Student: Which surface of this Nocardioides flavin reductase does the binder cover? Here are the sequences.

Target: MYAARRFRDVLGRFASGVTVVTAISSDEPVGLTCQSFSSVSLDPPLVLFVPAKTSRAWPLIQRSGRFCVNLLAADQADVSNTMASRGTDKFADVKWTPAPQTGSPMLEGALAHLDCAIHAVHEAGDHYVVIGRVLDLVTDDDGDDDLEPLLFYRGKYRTTDQP

Starting binder: MKELAQKLYKIALASKNPKEFFNKMMEAVKKGEVDFFDVDYLFLSDGFFDHEPPGIYLSPETFKGILEKNDFKDLIEFLKKLAQ

The predicted pose of the binder on its target:
């Protein structure tokens, strides 16, 4: 059996992007930082993220029934830290606009936004696997090809410019 | 992890802000009194941080960066509940 320390150390070798999953719940923006994101299906268009059962943000997102996945850019580590915090007003210094179908926050400066409805929620030990149906995809197609992703590897934020 | 929470709570009560708490906690880590992997796990698994999933860990640098985004009152209340 794998000890939790060993498990987390080994899995930290799997580099990922970083996302912030946002929603509007009871007229207030909510969000959490999530690296556990993946595409799931092309038809229908499905994605997933994996919130902890202890997440403070997830119950609020679940009540709304909808969310936006924000793929973070390299200069957004501070946004990632803010959304991972327990702060009382995480959106005070974060600019956003409403997503086309759900109104969920699209964070300014992100690489892309996936506007989603909750499709399914599965229990998986101490987490949920949340399947989202993608209702719309938003990018800045007018020349933001030079934006680089925010990455996470072995407990640290990384960029594509790092050795 | 009640014993870990009690140790961290004492450190928090002796601290003025998240930065001071982090520094004192890391001194305890260097002395072998506290294991940073256990602290990181506590904050992630008990939901003080919303940085998913559980198969990751936070470096001390990343942990500090997130911790400093929090009101110190919230940190104290979190640790108080776990220490009881």
């Amino acid at each position: 059996m794998y000890a939790a320390r060993r498990f987390r150390d080994v899995l930290g070798r799997f580099a990922s992007g970083v996302t912030v999953v946002t929603a509007i719940s009871s007229d207030e923006p909510v969000g959490l930082t999530c690296q556990s994101f993946s595409s799931v299906s092309l038809d229908p268009p499905l994605v997933l993220f994996v919130p902890a059962k202890t997440s403070r943000a997830w119950p609020l997102i679940q009540r709304s029934g909808r969310f936006c996945v924000n793929l973070l850019a390299a200069d957004q580590a501070d946004v990632s830290n803010t959304m991972a915090s327990r702060g009382t007003d995480k959106f005070a210094d974060v600019k956003w606009t409403p997503a086309p179908q759900t109104g969920s926050p699209m964070l300014e400066g992100a690489l892309a936004h996936l506007d989603c409805a909750i499709h399914a929620v599965h229990e998986a030990g101490d987490h949920y696997v949340v399947i989202g149906r993608v209702l719309d995809l938003v990018t800045d197609d007018d020349g933001d090809d030079d934006l680089e992703p925010l990455l996470f590897y072995r407990g640290k934020y990384r960029t594509t410019d790092q050795p | 992890m009640k014993e870990l929470a009690q140790k961290l709570y004492k450190i928090a009560l002796a601290s003025k802000n998240p930065k001071e708490f982090f520094n004192k906690m890391m001194e305890a880590v260097k002395k072998g009194e506290v294991d940073f992997f256990d602290v990181d796990y506590l904050f992630l698994s008990d939901g003080f941080f919303d940085h998913e999933p559980p198969g990751i860990y936070l470096s001390p640098e990343t942990f500090k960066g997130i911790l400093e985004k929090n009101d110190f009152k919230d940190l104290i209340e979190f640790l108080k509940k776990l220490a009881q």

Tutor: It covers an arginine-bearing helix (R5, R8), the stretch from L32 to Q35, the region from D78 to R86, and F152 to Y157. Binder helices 3 and 4 contribute, as does the long loop between them. Every structure and binding outcome here comes from computation, not measurement.

Student: Does the binder mutation E52→V tend to improve or spoil predicted binding?

Tutor: It seems to do neither. Glutamate hydrogen-bonds to the target's T33, Q35, A52 and H127, whereas valine only grazes the target. Those bonds appear dispensable, and the starting binder remains our working design.

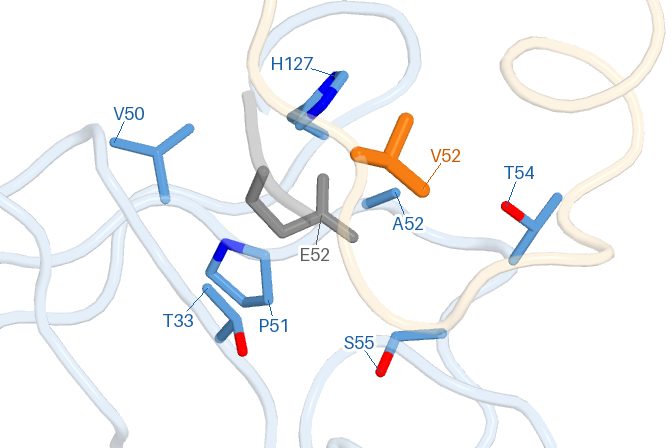
E52→V near target T33, A52 and H127, with the old side chain gray, the new one orange and target residues blue. In every panel, a dashed line is a polar contact in that particular model; a bond that most other predictions lack is treated as absent in the text.

Student: Tighter or looser binding after F49→L + G65→E + D74→N?

Tutor: Looser, by prediction, so we drop it. Position 49 only brushes target A84 either way, while E65 gains a hydrogen bond to target N81, and N74 one to the backbone of target R86. These contacts don't explain the decline, and no single mutation can be blamed.

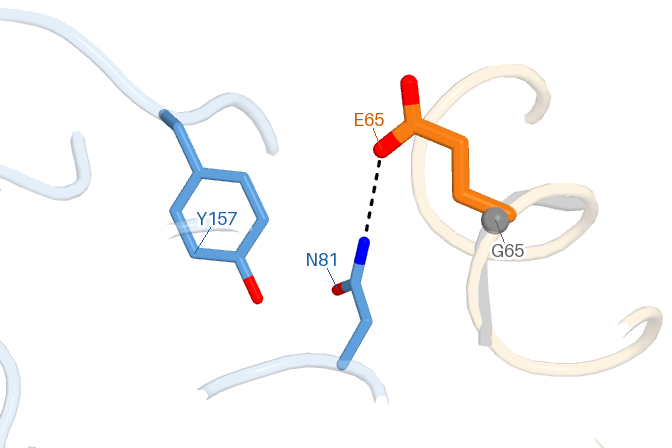
G65→E with target N81 and Y157.

Student: Predict the outcome of G65→Y on complex formation.

Tutor: It is predicted to be strongly disfavoured. Tyrosine, like glycine, hardly reaches target N81. Perhaps this spot on helix 4 accommodates a large ring poorly, but the contacts show no clear cause.

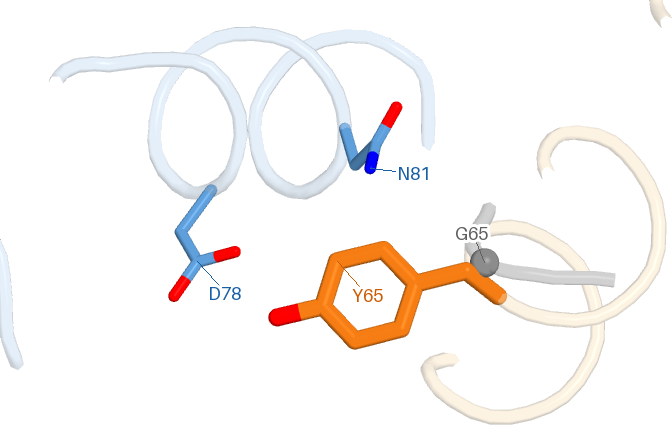
G65→Y with target D78 and N81.

Student: Is D35→Q + D50→R + H51→W expected to improve or spoil binding?

Tutor: To spoil it badly, and the mutant cannot be placed reliably. Originally, D35 forms a salt bridge with target R5, D50 hydrogen-bonds to target T33, S55 and A84, and H51 rests against target T33, A84 and F152. Losing acids near target arginines or crowding the loop could each be responsible.

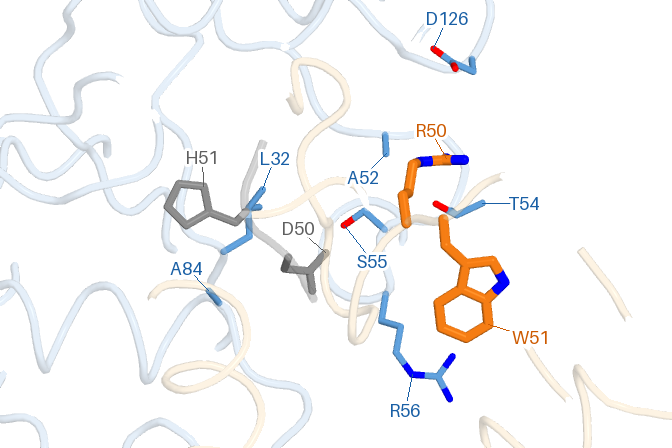
D50→R + H51→W overlaid on the working design's pose, near target L32, S55, R56 and A84.

Student: Tighter or looser with E52→R?

Tutor: Neither, really, in the prediction. Arginine replaces glutamate's network with a backbone hydrogen bond to target H127. Since valine and a charge reversal are both tolerated, the acid seems to contribute little overall.

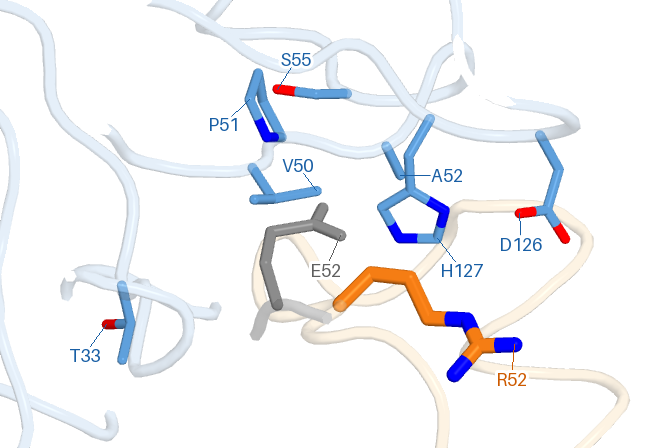
E52→R with target T33, A52, D126 and H127.

Student: What is the predicted outcome of F37→E + L44→F + D50→Y?

Tutor: Complex formation is disfavoured. E37 adds a salt bridge to target R5, and F44 reaches target H127. Y50 keeps the backbone bonds and touches more of the target, but loses aspartate's bond to target S55. Binder Y57 also lets go of target R154. Both mutants replacing D50 fare worse, which hints at its value without isolating it.

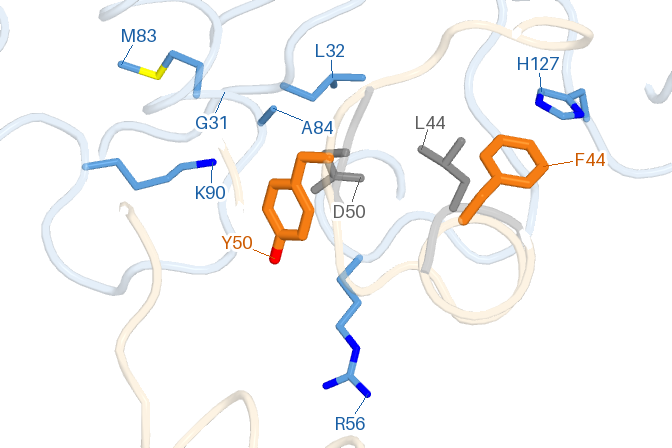
D50→Y + L44→F with target L32, R56, A84, K90 and H127.

Student: Does I56→S tend to improve or spoil binding?

Tutor: It is predicted to improve it, and this becomes the working design. Isoleucine leans on target F152; serine gives that up, and a backbone hydrogen bond to target R8 appears. Binder D50 also settles against target S55. A smaller, polar residue may let the loop seat better.

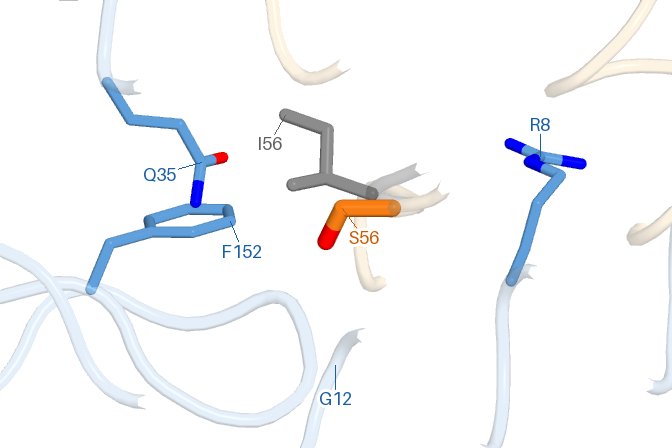
I56→S with target R8, G12, Q35 and F152.

Student: Is binding tighter or looser after P18→L?

Tutor: Neither, as modelled. This helix 2 position has no lasting target contact with either residue. Binder D38 and S56 gain bonds to target R5 and Q35, respectively, without evident benefit. We keep proline.

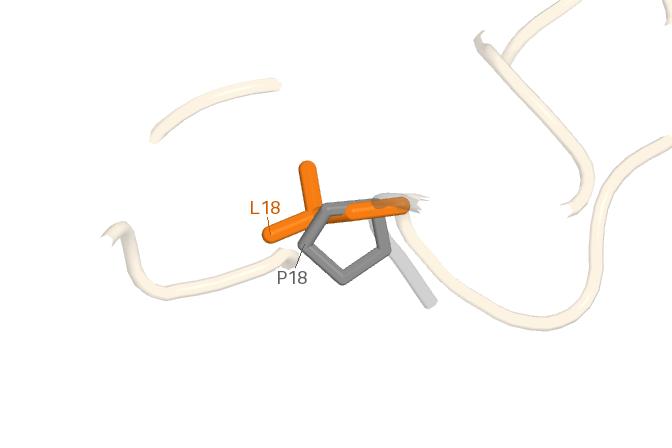
P18→L, with no target residue close enough to draw.

Student: Predict the effect of K69→Q on complex formation.

Tutor: It is predicted to be disfavoured. From helix 4, lysine forms a salt bridge with target D78 and lies along target N81 and T82. Shorter, neutral glutamine keeps only the N81 contact. Charge and reach probably both matter, so lysine stays.

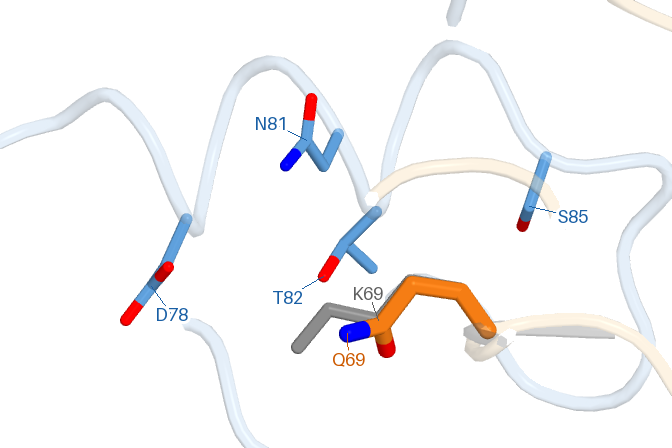
K69→Q with target D78, N81, T82 and S85.

Student: Would E52→S + N70→S improve or spoil binding?

Tutor: The prediction is an improvement, and both enter the working design. S52 keeps the backbone bond to target T33, loses those to target Q35 and A52, and adds one to target S36. S70 preserves asparagine's bond to the backbone of target R86, which binder D71 now bonds to as well. Smaller side chains may let the backbones approach, though neither mutation can claim sole credit.

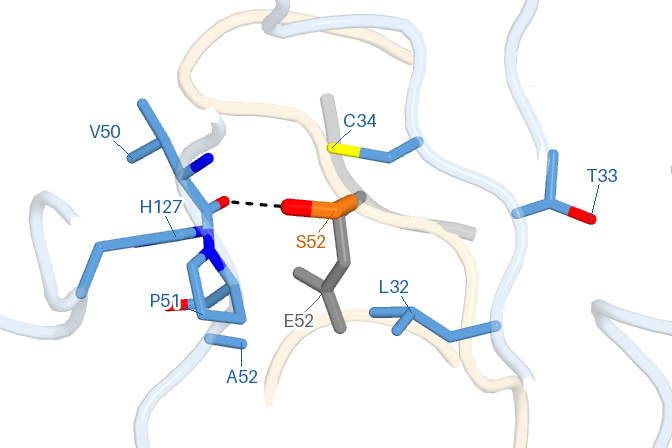
E52→S with target T33, C34, P51 and A52.

Student: Tighter or looser after F48→E + S70→Q?

Tutor: Predicted looser, so neither stays. F48 lies against target R86, and glutamate adds salt bridges to target R56 and R86. Q70 retains serine's hydrogen bond and also touches target S85. However, binder G47 loses its backbone bond to R86. Exposed salt bridges compete with water and may not make up for a disturbed fit.

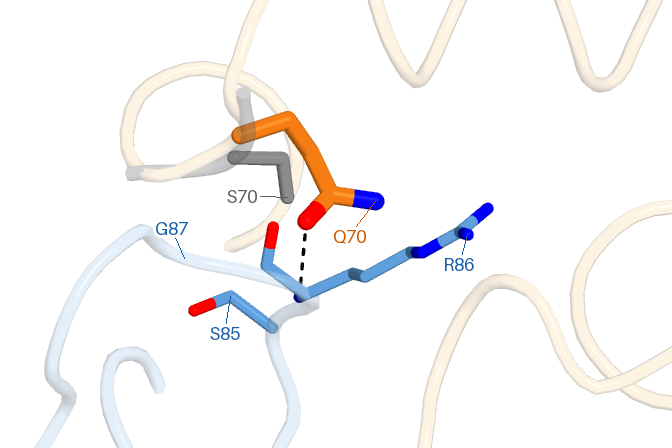
S70→Q with target S85, R86 and G87.

Student: What do you predict for complex formation with P53→A + P54→F?

Tutor: It should be largely unaffected. Position 53 stays at the fringe of contact. P54 nestles against target S36, V50 and H127, while phenylalanine instead makes a backbone bond to S36. The exchange looks even, and the working design stands.

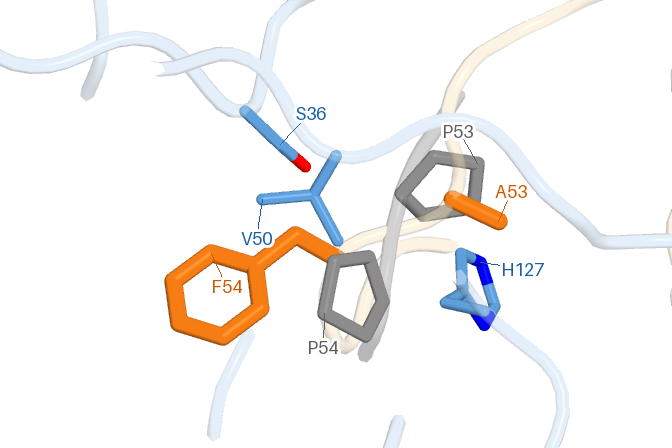
P53→A + P54→F with target S36, V50 and H127.

Student: Does F37→D + Y41→E + H51→F tend to improve or spoil predicted binding?

Tutor: It seems to do neither. The helix 3 aromatics rest on target R5 and R8, and the acids add salt bridges there. F51 keeps histidine's contacts with target T33 and A84 and reaches target F152. Meanwhile, binder K69 loses a hydrogen bond to target T82. Gains and losses may cancel, and we carry nothing forward.

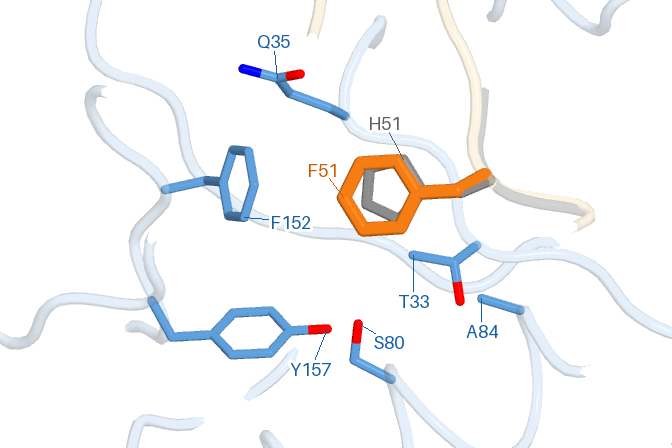
H51→F with target T33, A84, F152 and Y157.

Student: Tighter or looser after H51→F + P53→L + E68→L?

Tutor: Tighter, by prediction, and all three join the working design. F51 again reaches target F152. Where proline only skims target S36, L53 presses against target Q35 and F152. Position 68 makes no steady contact before or after. Covering F152 with nonpolar side chains is a plausible reason, but F51 gave no net gain with its previous partners, so the credit remains shared.

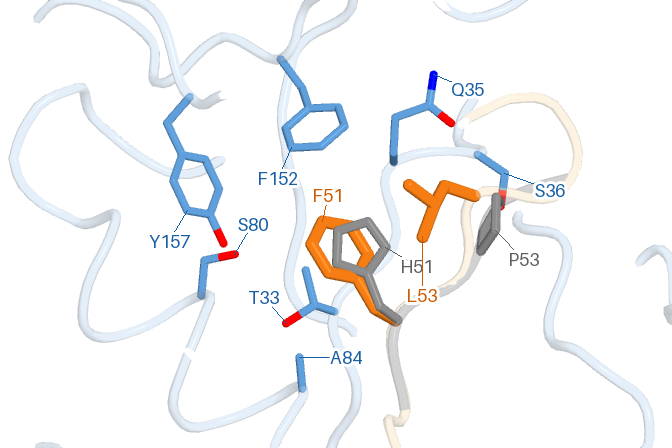
H51→F + P53→L with target T33, Q35, A84 and F152.

Student: Predict the outcome of D46→N + L58→H + D74→E.

Tutor: Complex formation is predicted to be essentially unchanged. With either residue, position 46 only grazes target T54, and position 58 target F152 and G155. E74 adds a salt bridge to its existing contact with target R86, yet the mutant gains nothing overall. We leave these out.

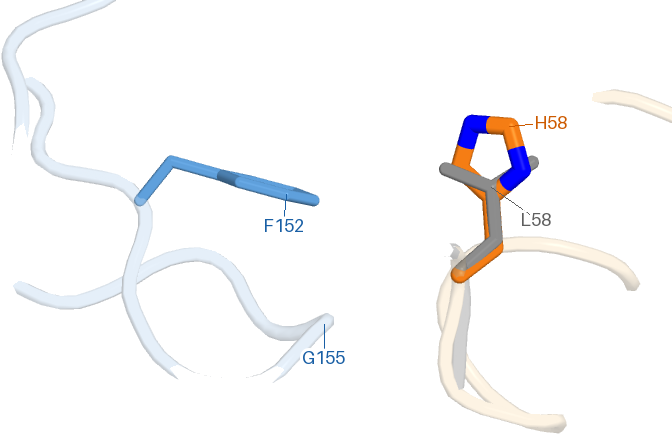
L58→H with target F152 and G155.

Student: Is S45→H + G65→N likely to improve or spoil binding?

Tutor: Neither, the prediction suggests, so we keep the working design. Position 45 bonds to target T54 through its backbone, which histidine can do as well as serine. N65, like glycine, scarcely meets target N81. So position 65 need not be glycine, although tyrosine fared badly.

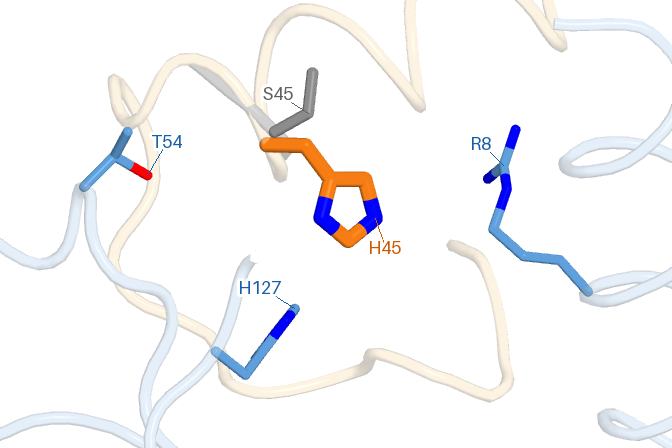
S45→H with target R8, T54 and H127.

Student: Tighter or looser after S52→N + S56→E + D74→W?

Tutor: Neither, really, as computed. N52 retains the backbone bonds that serine now makes to target T33, Q35 and S36. E56 keeps the bond to target R8 and reaches target L11, G12 and Q35, while W74 extends from target R86 to G87 and T88. Binder Y57, though, loses its bond to target R154. The wider contact brings no net gain.

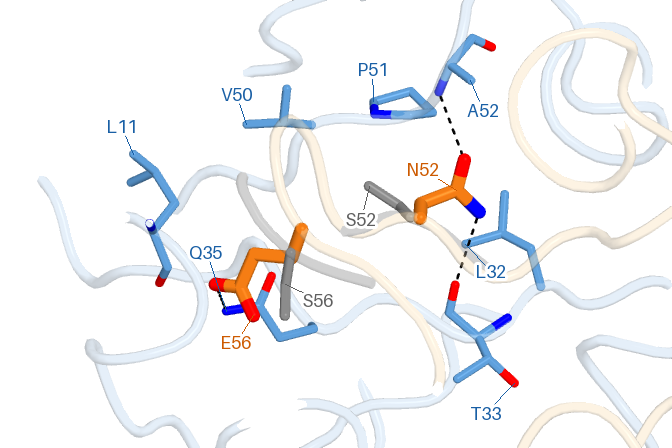
S52→N + S56→E with target L11, T33, Q35 and A52.

Student: Which design comes out best overall?

Tutor: The working design with H51→F + E52→S + P53→L + I56→S + E68→L + N70→S. It is predicted to bind far better than the start, with a confidently modelled interface.

Its sequence is: MKELAQKLYKIALASKNPKEFFNKMMEAVKKGEVDFFDVDYLFLSDGFFDFSLPGSYLSPETFKGILLKSDFKDLIEFLKKLAQ

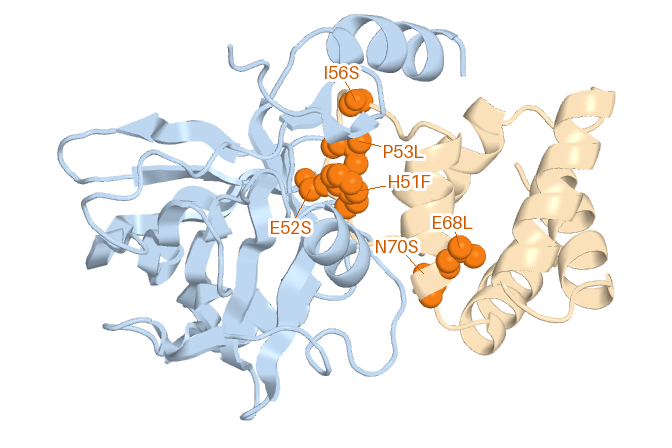
The whole final complex, with the target pale blue, the binder pale orange and side chains that differ from the start as orange spheres.

Student: So what does this target want from a binder?

Tutor: The predictions favour a central loop whose backbone hydrogen-bonds to target T33, Q35, S36 and A84. In that loop, they favour aspartate at 50 facing target S55, nonpolar F51 and L53 against target F152, and serine over isoleucine at 56. Serine also suits 52 and 70, though 52 is tolerant. Only the gain at 56 comes from a lone mutation.

Around that loop, binder D35 and D40 pair with target R5 and R8, and binder Y57, S59 and T62 hold the target's R154 to Y157 stretch, although none of these is varied alone. Binder F48, S70 and D71 gather around target R86, and a long, positive side chain at 69 is favoured for reaching target D78.

The predictions argue against tyrosine at 65, glutamine at 69 and, less certainly, large replacements for D50. Extra salt bridges to the target's arginines bring no predicted gain in these mutants, so a close loop fit seems a better aim than simply adding contacts.